The starting design was an antibody Fv, modelled against a DUF4279 domain-containing protein from Pseudomonadota.

Target sequence: MESYIELSVISSILCSDEIVNFLGMPADKNWNTGDKIENTIMVEKESGWLIKSKKIKNVELDIQINSIINRIKGIEYKFKEISTLNETDVQLSAVIYYEEEPPLFFKKEIITWLSEIGASVDIDLYAI

Starting design: VH: EVQLLESGGGLVQPGGSLRLSCAASGFTVSDYAMNWVRQAPGKGLEWVSSISSRRGRTYYADSVKGRFTISRDNSKNTLYLQMNSLRAEDTAVYYCAGQQGRGGMSVWGQGTTVTVSS VL: DIQMTQSPSSLSASVGDRVTITCRSSQRILNVLNWYQQKPGKAPKLLIFVASTLQSGVPSRFRGSGSETDFTLTISGLQPEDSATYYCQQSYKQPTTFGGGTKVEIK

Structure prediction before any mutation:
Amino acid sequence: MESYIELSVISSILCSDEIVNFLGMPADKNWNTGDKIENTIMVEKESGWLIKSKKIKNVELDIQINSIINRIKGIEYKFKEISTLNETDVQLSAVIYYEEEPPLFFKKEIITWLSEIGASVDIDLYAI
Amino acid sequence: EVQLLESGGGLVQPGGSLRLSCAASGFTVSDYAMNWVRQAPGKGLEWVSSISSRRGRTYYADSVKGRFTISRDNSKNTLYLQMNSLRAEDTAVYYCAGQQGRGGMSVWGQGTTVTVSS
Amino acid sequence: DIQMTQSPSSLSASVGDRVTITCRSSQRILNVLNWYQQKPGKAPKLLIFVASTLQSGVPSRFRGSGSETDFTLTISGLQPEDSATYYCQQSYKQPTTFGGGTKVEIK
């Protein structure tokens, strides 16, 4: 099993530089509305800002999520605030590549943290 | 050419229900943040409800929360406002309006009139 | 919620005059502020978005300016067809909110 976690802010009213300025934190990856999506004929419909955990084999999802929690410690309120802007969403994405179906479990502390930052959760499962 | 057409207004007694429709042509409703905006006789514009473009998150004015429900049917390219437990203060012209990205509400319907009285 | 305070509530001016309408937000909204014109019995019409960008087909005598909390709509060379009510609206944060309106009458 190989997995990583992404925390993203996606907006159609802010560009990526405005998201960086709002959060006071640079992105690992960013894009703007109208940017070409690599290896496609499509363009980005929204601007984005994301940070991600290291891609690691055979590590529990909780450890990956905690690495993101630690990266934004002290600025959780900024994510909650930005999630209230028009057409702006905060999302935690778990990307999981597996051979045998992994258990998906979120501790109460993680669910509380997700609520504190105004985030939704997306889980992408890929059988290998 | 982009257009919005509201329907479903009328006279209703207090406590009654009504469903407004807003049919879109020339654009896809899910690509826009769609809004209901109302105007009571002789008053200014009041935002009522929104549904966000891609994710369909819904928002309501405090005055209507719990009584009104915004929704959209992408197969019919139509926005709805279900209005329950209607009150006299809900009497207004109801407009639907579309906003794309950072722009303003660039597309408006003609409005449909809702009158709540005994 | 972000309150939008619009002033004046009404004004009367002559054709050819320069009129100014102000809009103040209770919080910083960058430049995500829109201006609308509404004539009696008609739907509102978008004039200006992102504080200063003219909507297509709007006469150049309309000008928007400002950012953050203080915004201005200016009509230079007022025309008879400009008799209407004007609204500002922030679309930065939910819930989106309108100003109280400014009624412009021609003397």
């Amino acid at each position: 099993m190989e997995s990583y976690i992404e925390l993203s802010v996606i907006s159609s009213i802010l560009c990526s530089d405005e998201i960086v300025n709002f959060l006071g934190m640079p992105a690992d990856k960013n894009w703007n509305t109208g940017d070409k999506i690599e290896n496609t004929i499509m363009v980005e419909k929204e601007s984005g800002w994301l940070i991600k955990s290291k891609k690691i084999k055979n590590v529990e999802l909780d450890i990956q999520i905690n690495s993101i929690i630690n990266r934004i410690k002290g600025i959780e309120y900024k994510f909650k605030e930005i999630s209230t802007l028009n057409e702006t969403d905060v999302q935690l994405s778990a990307v999981i590549y597996y051979e045998e179906e992994p258990p998906l479990f979120f501790k109460k502390e993680i669910i509380t943290w997700l609520s504190e930052i105004g985030a939704s959760v997306d889980i992408d499962l890929y059988a290998i | 050419e982009v257009q919005l057409l509201e329907s479903g207004g009328g006279l209703v007694q207090p406590g009654g229900s009504l469903r407004l429709s807003c049919a879109a042509s020339g654009f896809t409703v899910s690509d826009y943040a769609m809004n209901w905006v109302r105007q009571a006789p002789g008053k200014g514009l009041e935002w009522v409800s929104s549904i966000s473009s891609r994710r369909g998150r819904t928002y309501y004015a405090d005055s209507v929360k719990g009584r009104f429900t915004i929704s959209r049917d992408n197969s019919k390219n139509t926005l709805y406002l279900q209005m329950n437990s209607l009150r006299a203060e809900d009497t207004a012209v109801y407009y639907c309006a579309g906003q794309q990205g950072r722009g303003g509400m660039s597309v408006w319907g003609q409005g449909t009139t809702v009158t709540v009285s005994s | 919620d972000i309150q939008m305070t619009q002033s004046p509530s009404s004004l009367s001016a002559s054709v050819g005059d320069r009129v100014t309408i102000t809009c103040r937000s209770s919080q910083r909204i960058l430049n995500v502020l829109n201006w609308y014109q509404q004539k009696p019995g008609k739907a509102p019409k978008l004039l200006i978005f992102v504080a200063s960008t003219l909507q297509s087909g709007v006469p150049s005598r309309f000008r928007g300016s400002g950012s953050e909390t203080d915004f201005t709509l200016t009509i230079s060379g007022l025309q008879p067809e400009d008799s209407a009510t004007y609204y500002c609206q922030q679309s930065y944060k939910q819930p989106t909110t309108f100003g109280g309106g400014t009624k412009v009458e021609i003397k």

Numbering is sequential along each chain; H: and L: mark the binder's heavy and light chains, and unprefixed residues belong to the target. All structures and outcomes came from computation, with none measured experimentally.

CDR-L3 lay along the target loop at Thr84, Leu85 and Asn86, hydrogen bonding largely through its backbone. In CDR-H2, H:Ser53 bonded to Glu87, while H:Arg54, H:Arg55 and H:Arg57 formed salt bridges with Glu46 or Asp89. From CDR-H3, H:Arg102 engaged the loop at Ser12 and Ile13 and paired with Glu18 in a helix.

## Step 1: H:102 and L:92

The variant with H:arginine 102 to tyrosine and L:tyrosine 92 to histidine was predicted to have far lower affinity. It could not be placed reliably on the target. Tyrosine cannot reproduce the arginine's salt bridge to Glu18, and histidine offers Leu85 a smaller, more polar ring, so either may have contributed.

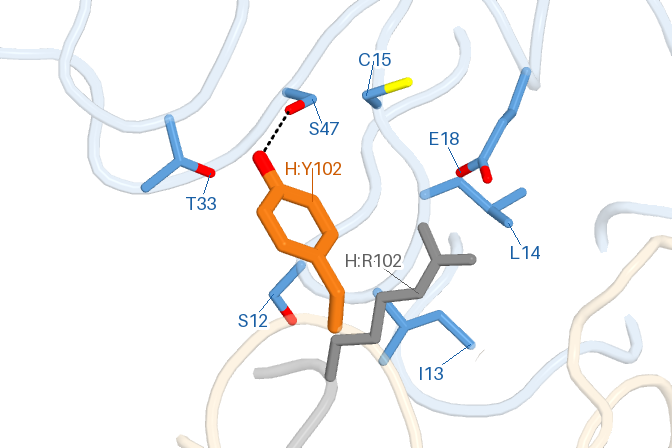
H:Arg102 to tyrosine near Ser12, Ile13 and Glu18, with the old side chain gray, the new one orange and target residues blue. These views use one predicted model apiece and draw its polar contacts as dashes; the text counts only contacts that most of the models share.

## Step 2: H:52 and H:57

In a word, the prediction for H:serine 52 to phenylalanine with H:arginine 57 to aspartate was worse. The phenylalanine rested against Asn86 and Glu87, where serine had only grazed Glu87. The aspartate, however, replaced a salt bridge to Asp89 with a nearby like charge, and that repulsion probably outweighed the added packing.

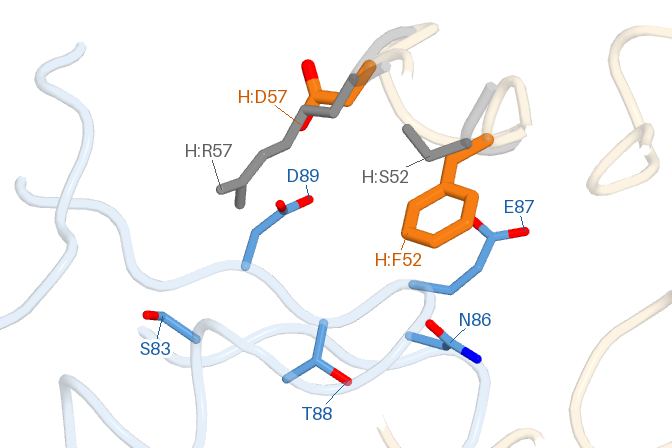
H:Ser52 to phenylalanine and H:Arg57 to aspartate, with Asn86, Glu87 and Asp89.

## Step 3: H:101 and L:92

Grafting on H:glycine 101 to arginine and L:tyrosine 92 to histidine greatly loosened the predicted grip. No dependable binding arrangement emerged. The glycine had lain just against Ser12 and Ile13, where arginine may not fit, although the histidine, shared with step 1, was equally suspect.

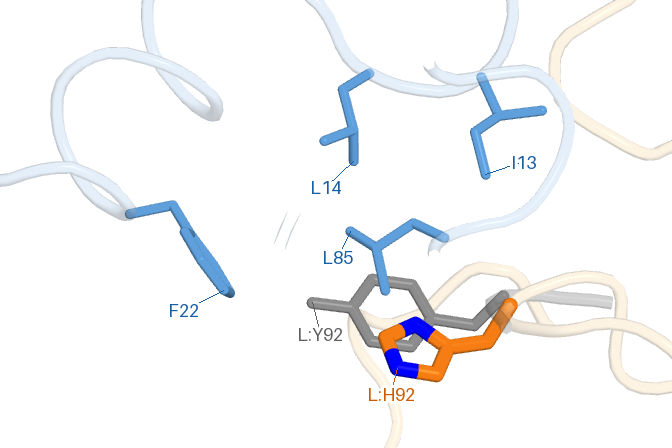
L:Tyr92 to histidine, with Ile13, Leu14, Phe22 and Leu85.

## Step 4: H:33 and L:32

Introducing H:alanine 33 to glutamate and L:valine 32 to isoleucine raised the predicted affinity, and both edits were carried forward. Alanine had packed against Glu87; glutamate reached Asn86 with a hydrogen bond, at the price of lying near Glu87's negative charge. In CDR-L1, the longer isoleucine met Ile13, whereas valine had made no lasting contact. Either gain could explain the result.

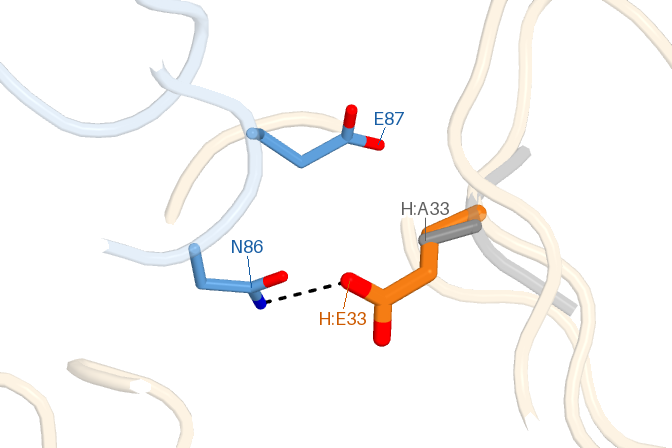
H:Ala33 to glutamate beside Asn86 and Glu87.

## Step 5: H:33 and L:30

The pairing of H:glutamate 33 to aspartate and L:leucine 30 to isoleucine was computed to be affinity-lowering. The shorter acid lost the bond to Asn86 but stayed close to Glu87, and H:Ser53 lost its bonds to Glu87. The isoleucine packed against Glu18, where leucine had brushed Leu14, but this apparently did not compensate.

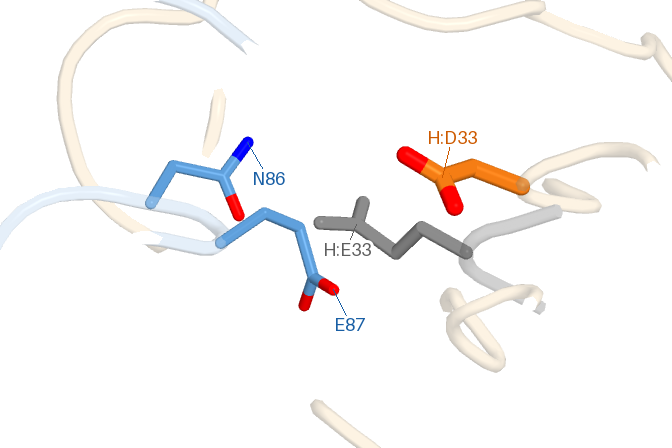
H:Glu33 to aspartate beside Asn86 and Glu87.

## Step 6: H:32, L:32 and L:92

For H:tyrosine 32 to phenylalanine, L:isoleucine 32 to threonine and L:tyrosine 92 to leucine, the modelled verdict was worse. Neither ring at H:32 held the target, and leucine preserved the tyrosine's contacts with Leu85 and Asn86. The small, polar threonine scarcely reached Ile13, making lost hydrophobic packing a likely cause, though CDR-H2 contacts also shifted.

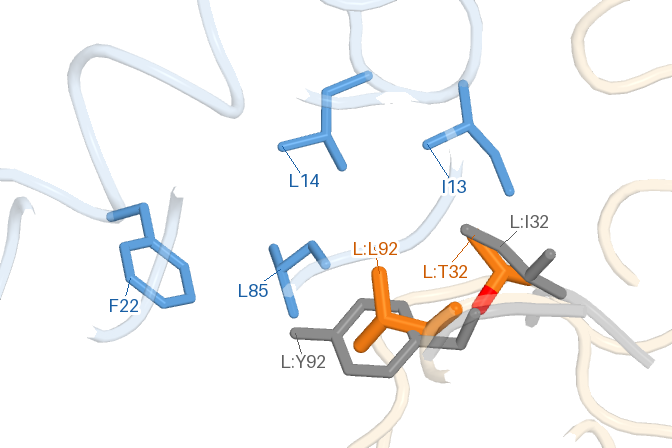
L:Tyr92 to leucine and L:Ile32 to threonine, with Ile13, Leu14, Phe22 and Leu85.

## Step 7: L:32 and L:93

Adding L:isoleucine 32 to methionine and L:lysine 93 to arginine left the predicted grip about the same, and neither was retained. Methionine packed against Ile13 as isoleucine had. Arginine stayed against Leu85 and exchanged packing on Thr84 for a hydrogen bond. Both positions seemed tolerant of similar chemistry.

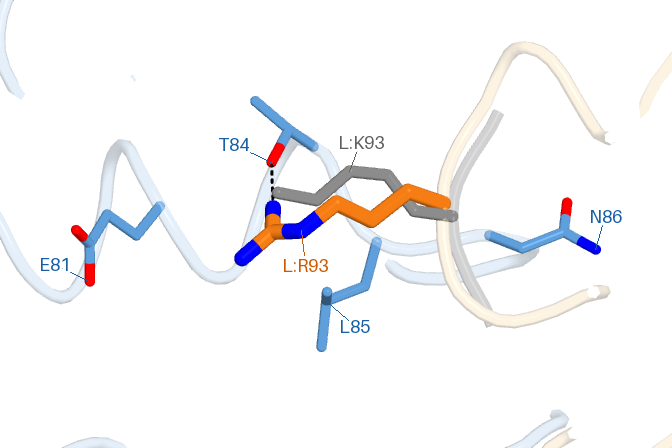
L:Lys93 to arginine, with Thr84, Leu85 and Asn86.

## Step 8: H:101 and L:94

Introducing H:glycine 101 to leucine and L:glutamine 94 to asparagine sharply lowered the predicted affinity. Leucine found no stable contact where glycine had skimmed Ser12 and Ile13. The shorter asparagine still bonded to Asn86 but no longer packed against it, and H:Arg55 lost its bridge to Glu46. These changes seemed modest for such a drop; CDR-H3 may have needed glycine's backbone freedom.

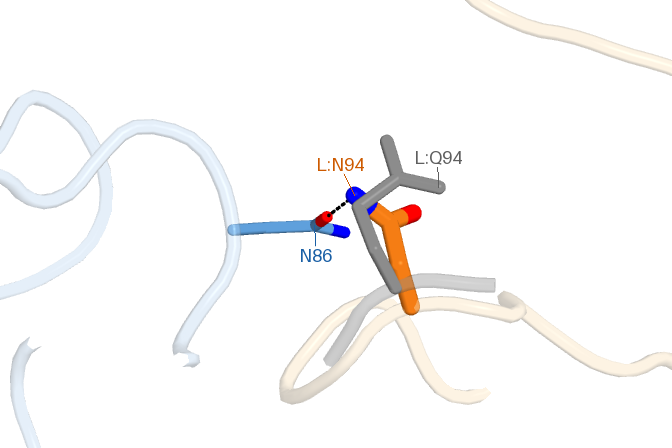
L:Gln94 to asparagine beside Asn86.

## Step 9: H:33 and H:101

The variant with H:glutamate 33 to lysine and H:glycine 101 to serine was predicted to be strongly affinity-lowering. Lysine turned the repulsion with Glu87 into a salt bridge, and serine bonded to Thr33 and the Ser12 backbone. Against these gains, the bond from H:33 to Asn86 disappeared, as did those from H:Ser53 to Glu87. Those losses, or the removal of glycine, may have outweighed the attractive new contacts.

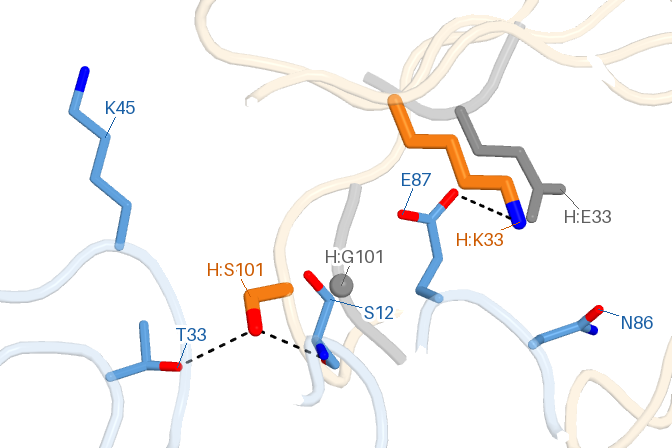
H:Gly101 to serine and H:Glu33 to lysine, with Ser12, Thr33, Asn86 and Glu87.

## Step 10: H:55 and L:31

The prediction for H:arginine 55 to lysine with L:asparagine 31 to lysine was better, and this became the best design so far. Arginine had bridged Glu46 and Asp89, whereas lysine only grazed Asp89, Gln91 and Ser120. Neighbouring H:Arg54, however, gained packing on Ile10 and Asp89 and a backbone bond to Glu87, perhaps because it had more room. Neither residue at L:31 made steady contact, though added positive charge might suit this acidic surface.

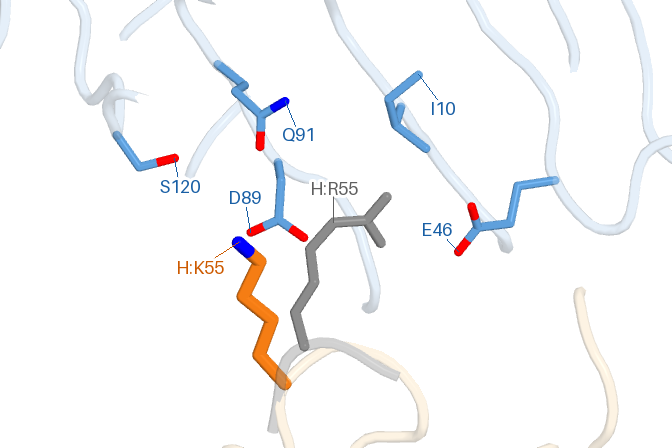
H:Arg55 to lysine, with Ile10, Glu46, Asp89, Gln91 and Ser120.

## Step 11: H:33 and L:30

Grafting H:glutamate 33 to tryptophan and L:leucine 30 to valine onto the best design so far loosened its modelled grip. Valine kept the leucine's contact with Glu18. Tryptophan packed against Asn86 and Glu87 without the glutamate's hydrogen bond, and H:Arg54 lost its newly gained contacts. The ring may have been too bulky for this site.

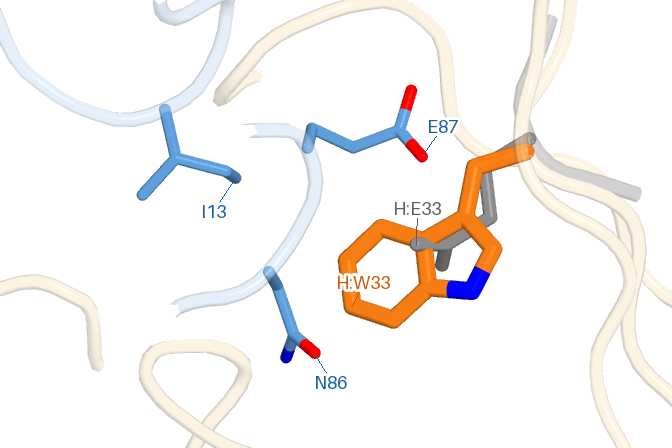
H:Glu33 to tryptophan, with Ile13, Asn86 and Glu87.

## Step 12: H:31, H:52 and H:54

Introducing H:aspartate 31 to methionine, H:serine 52 to alanine and H:arginine 54 to proline greatly reduced the predicted affinity. The complex could not be modelled with confidence. The aspartate and serine had been marginal contacts, but the arginine had bridged Glu46 and Asp89 and packed against Ile10. Proline removes that charge and constrains the backbone, making it the likeliest cause.

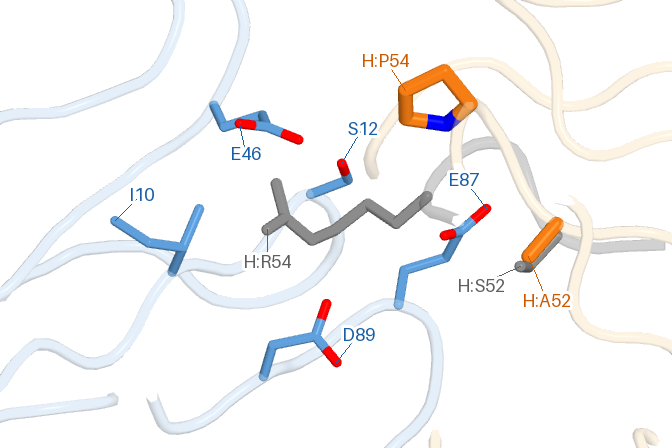
H:Arg54 to proline and H:Ser52 to alanine, laid onto the earlier design's pose, with Ile10, Glu46, Glu87 and Asp89.

## Step 13: H:102 and L:92

The combination of H:arginine 102 to lysine and L:tyrosine 92 to tryptophan was computed to be strongly affinity-lowering. Tryptophan kept the tyrosine's contacts and extended to Ile13 and Leu14. Lysine still packed against Ile13 and paired with Glu18, but the hydrogen bonds to the Ser12 and Ile13 backbone were gone. Charge alone therefore seemed insufficient at H:102, although the larger ring may also have disturbed the fit.

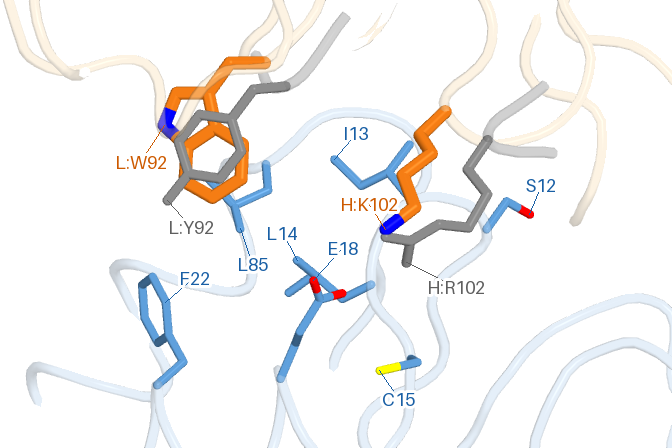
L:Tyr92 to tryptophan and H:Arg102 to lysine, with Ser12, Ile13, Leu14, Glu18 and Leu85.

## Step 14: H:31 and H:33

With H:aspartate 31 to glutamine and H:glutamate 33 to serine, the predicted result was worse. Glutamine lost the aspartate's faint contact with Lys45. Serine removed the like charge beside Glu87 but hardly touched that residue and made no bond to Asn86, suggesting that it was too short to fill the site.

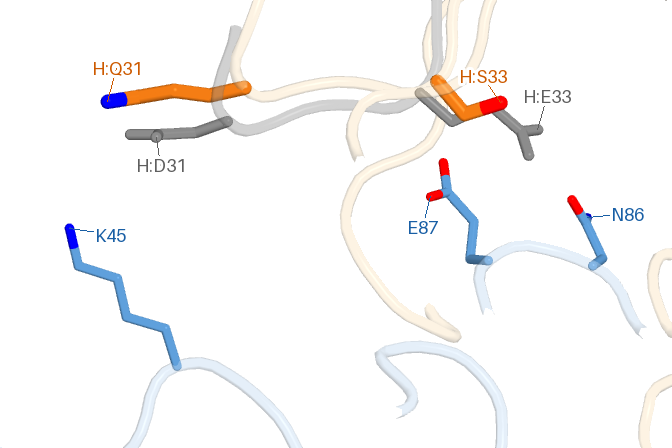
H:Glu33 to serine and H:Asp31 to glutamine, with Lys45, Asn86 and Glu87.

## Step 15: H:53 and H:102

Adding H:serine 53 to lysine and H:arginine 102 to phenylalanine severely weakened the predicted grip. No credible placement on the target was found. Lysine replaced the small hydroxyl group suited to Glu87, while phenylalanine offered neither a charge for Glu18 nor a side-chain donor for the Ile13 backbone. Either loss could have undone the interface.

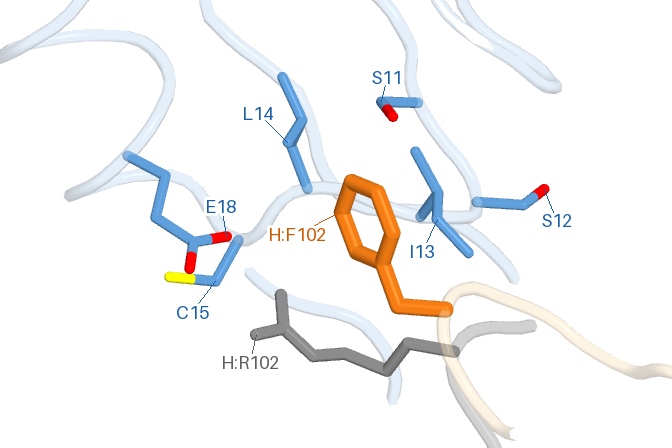
H:Arg102 to phenylalanine, laid onto the earlier design's pose, with Ser12, Ile13 and Glu18.

## Step 16: H:33, L:94 and L:96

Introducing H:glutamate 33 to leucine, L:glutamine 94 to proline and L:threonine 96 to serine raised the predicted affinity, and all were carried forward. Leucine packed against Asn86 and Glu87 without charge repulsion. Proline kept the glutamine's packing on Asn86 and may have stiffened CDR-L3. Both gave up hydrogen bonds to Asn86, but serine supplied one where threonine had made no steady contact.

L:Lys93 also settled against Thr84 and Leu85. H:Arg54 lost the same contacts as in step 11, so these were apparently dispensable.

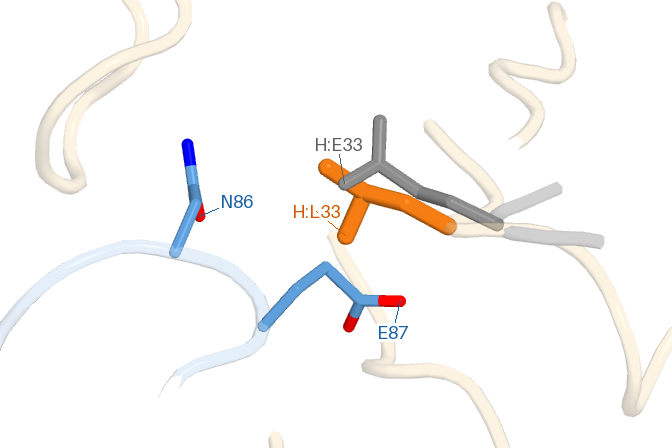
H:Glu33 to leucine beside Asn86 and Glu87.

## Step 17: L:91 and L:94

The variant with L:serine 91 to asparagine and L:proline 94 to threonine was predicted to have far lower affinity. Both new side chains hydrogen bonded to Asn86, and the backbone bond from L:91 survived. Yet the proline's packing vanished, along with that of H:Leu33 on Asn86, H:Lys55 on Asp89 and L:Lys93 on Thr84. Extra polar bonds seemed a poor exchange for close fit.

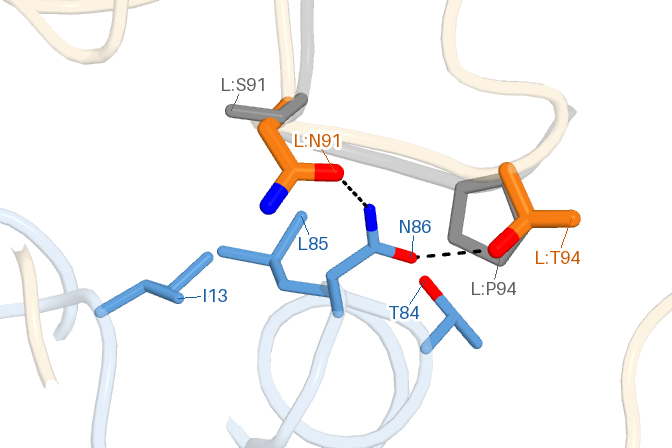
L:Ser91 to asparagine and L:Pro94 to threonine, with Thr84, Leu85 and Asn86.

## The final design and the target's preferences

The best design overall came from step 16 and was predicted to bind far better than the start, with a confidently modelled interface. It carried H:Leu33, H:Lys55, L:Lys31, L:Ile32, L:Pro94 and L:Ser96.

Final design: VH: EVQLLESGGGLVQPGGSLRLSCAASGFTVSDYLMNWVRQAPGKGLEWVSSISSRKGRTYYADSVKGRFTISRDNSKNTLYLQMNSLRAEDTAVYYCAGQQGRGGMSVWGQGTTVTVSS VL: DIQMTQSPSSLSASVGDRVTITCRSSQRILKILNWYQQKPGKAPKLLIFVASTLQSGVPSRFRGSGSETDFTLTISGLQPEDSATYYCQQSYKPPSTFGGGTKVEIK

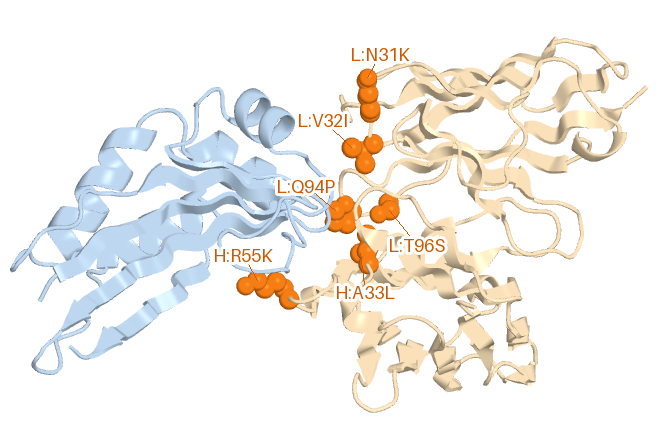
The whole final complex, with the target pale blue, the binder pale orange and side chains that differ from the start as orange spheres.

Because edits always came in groups, preferences at single positions remained inferences. Around Asn86 and Glu87, the predictions favored close packing with a few well-placed hydrogen bonds: a medium-sized hydrophobic residue at H:33, proline at L:94, and small serines at H:53, L:91 and L:96. Leu85 was served by tyrosine at L:92 and lysine or arginine at L:93, and Ile13 by isoleucine or methionine at L:32. The acidic residues favored arginine at H:54 for Glu46, at H:57 for Asp89 and at H:102 for Glu18 and the adjoining loop backbone, while lysine sufficed at H:55.

The predictions argued against replacing H:Gly101 or H:Arg102, and against an acid facing Asp89, proline at H:54, histidine at L:92, and short or very bulky side chains at H:33. They also disfavored adding salt bridges or hydrogen bonds at the expense of the existing fit around Asn86 and Glu87.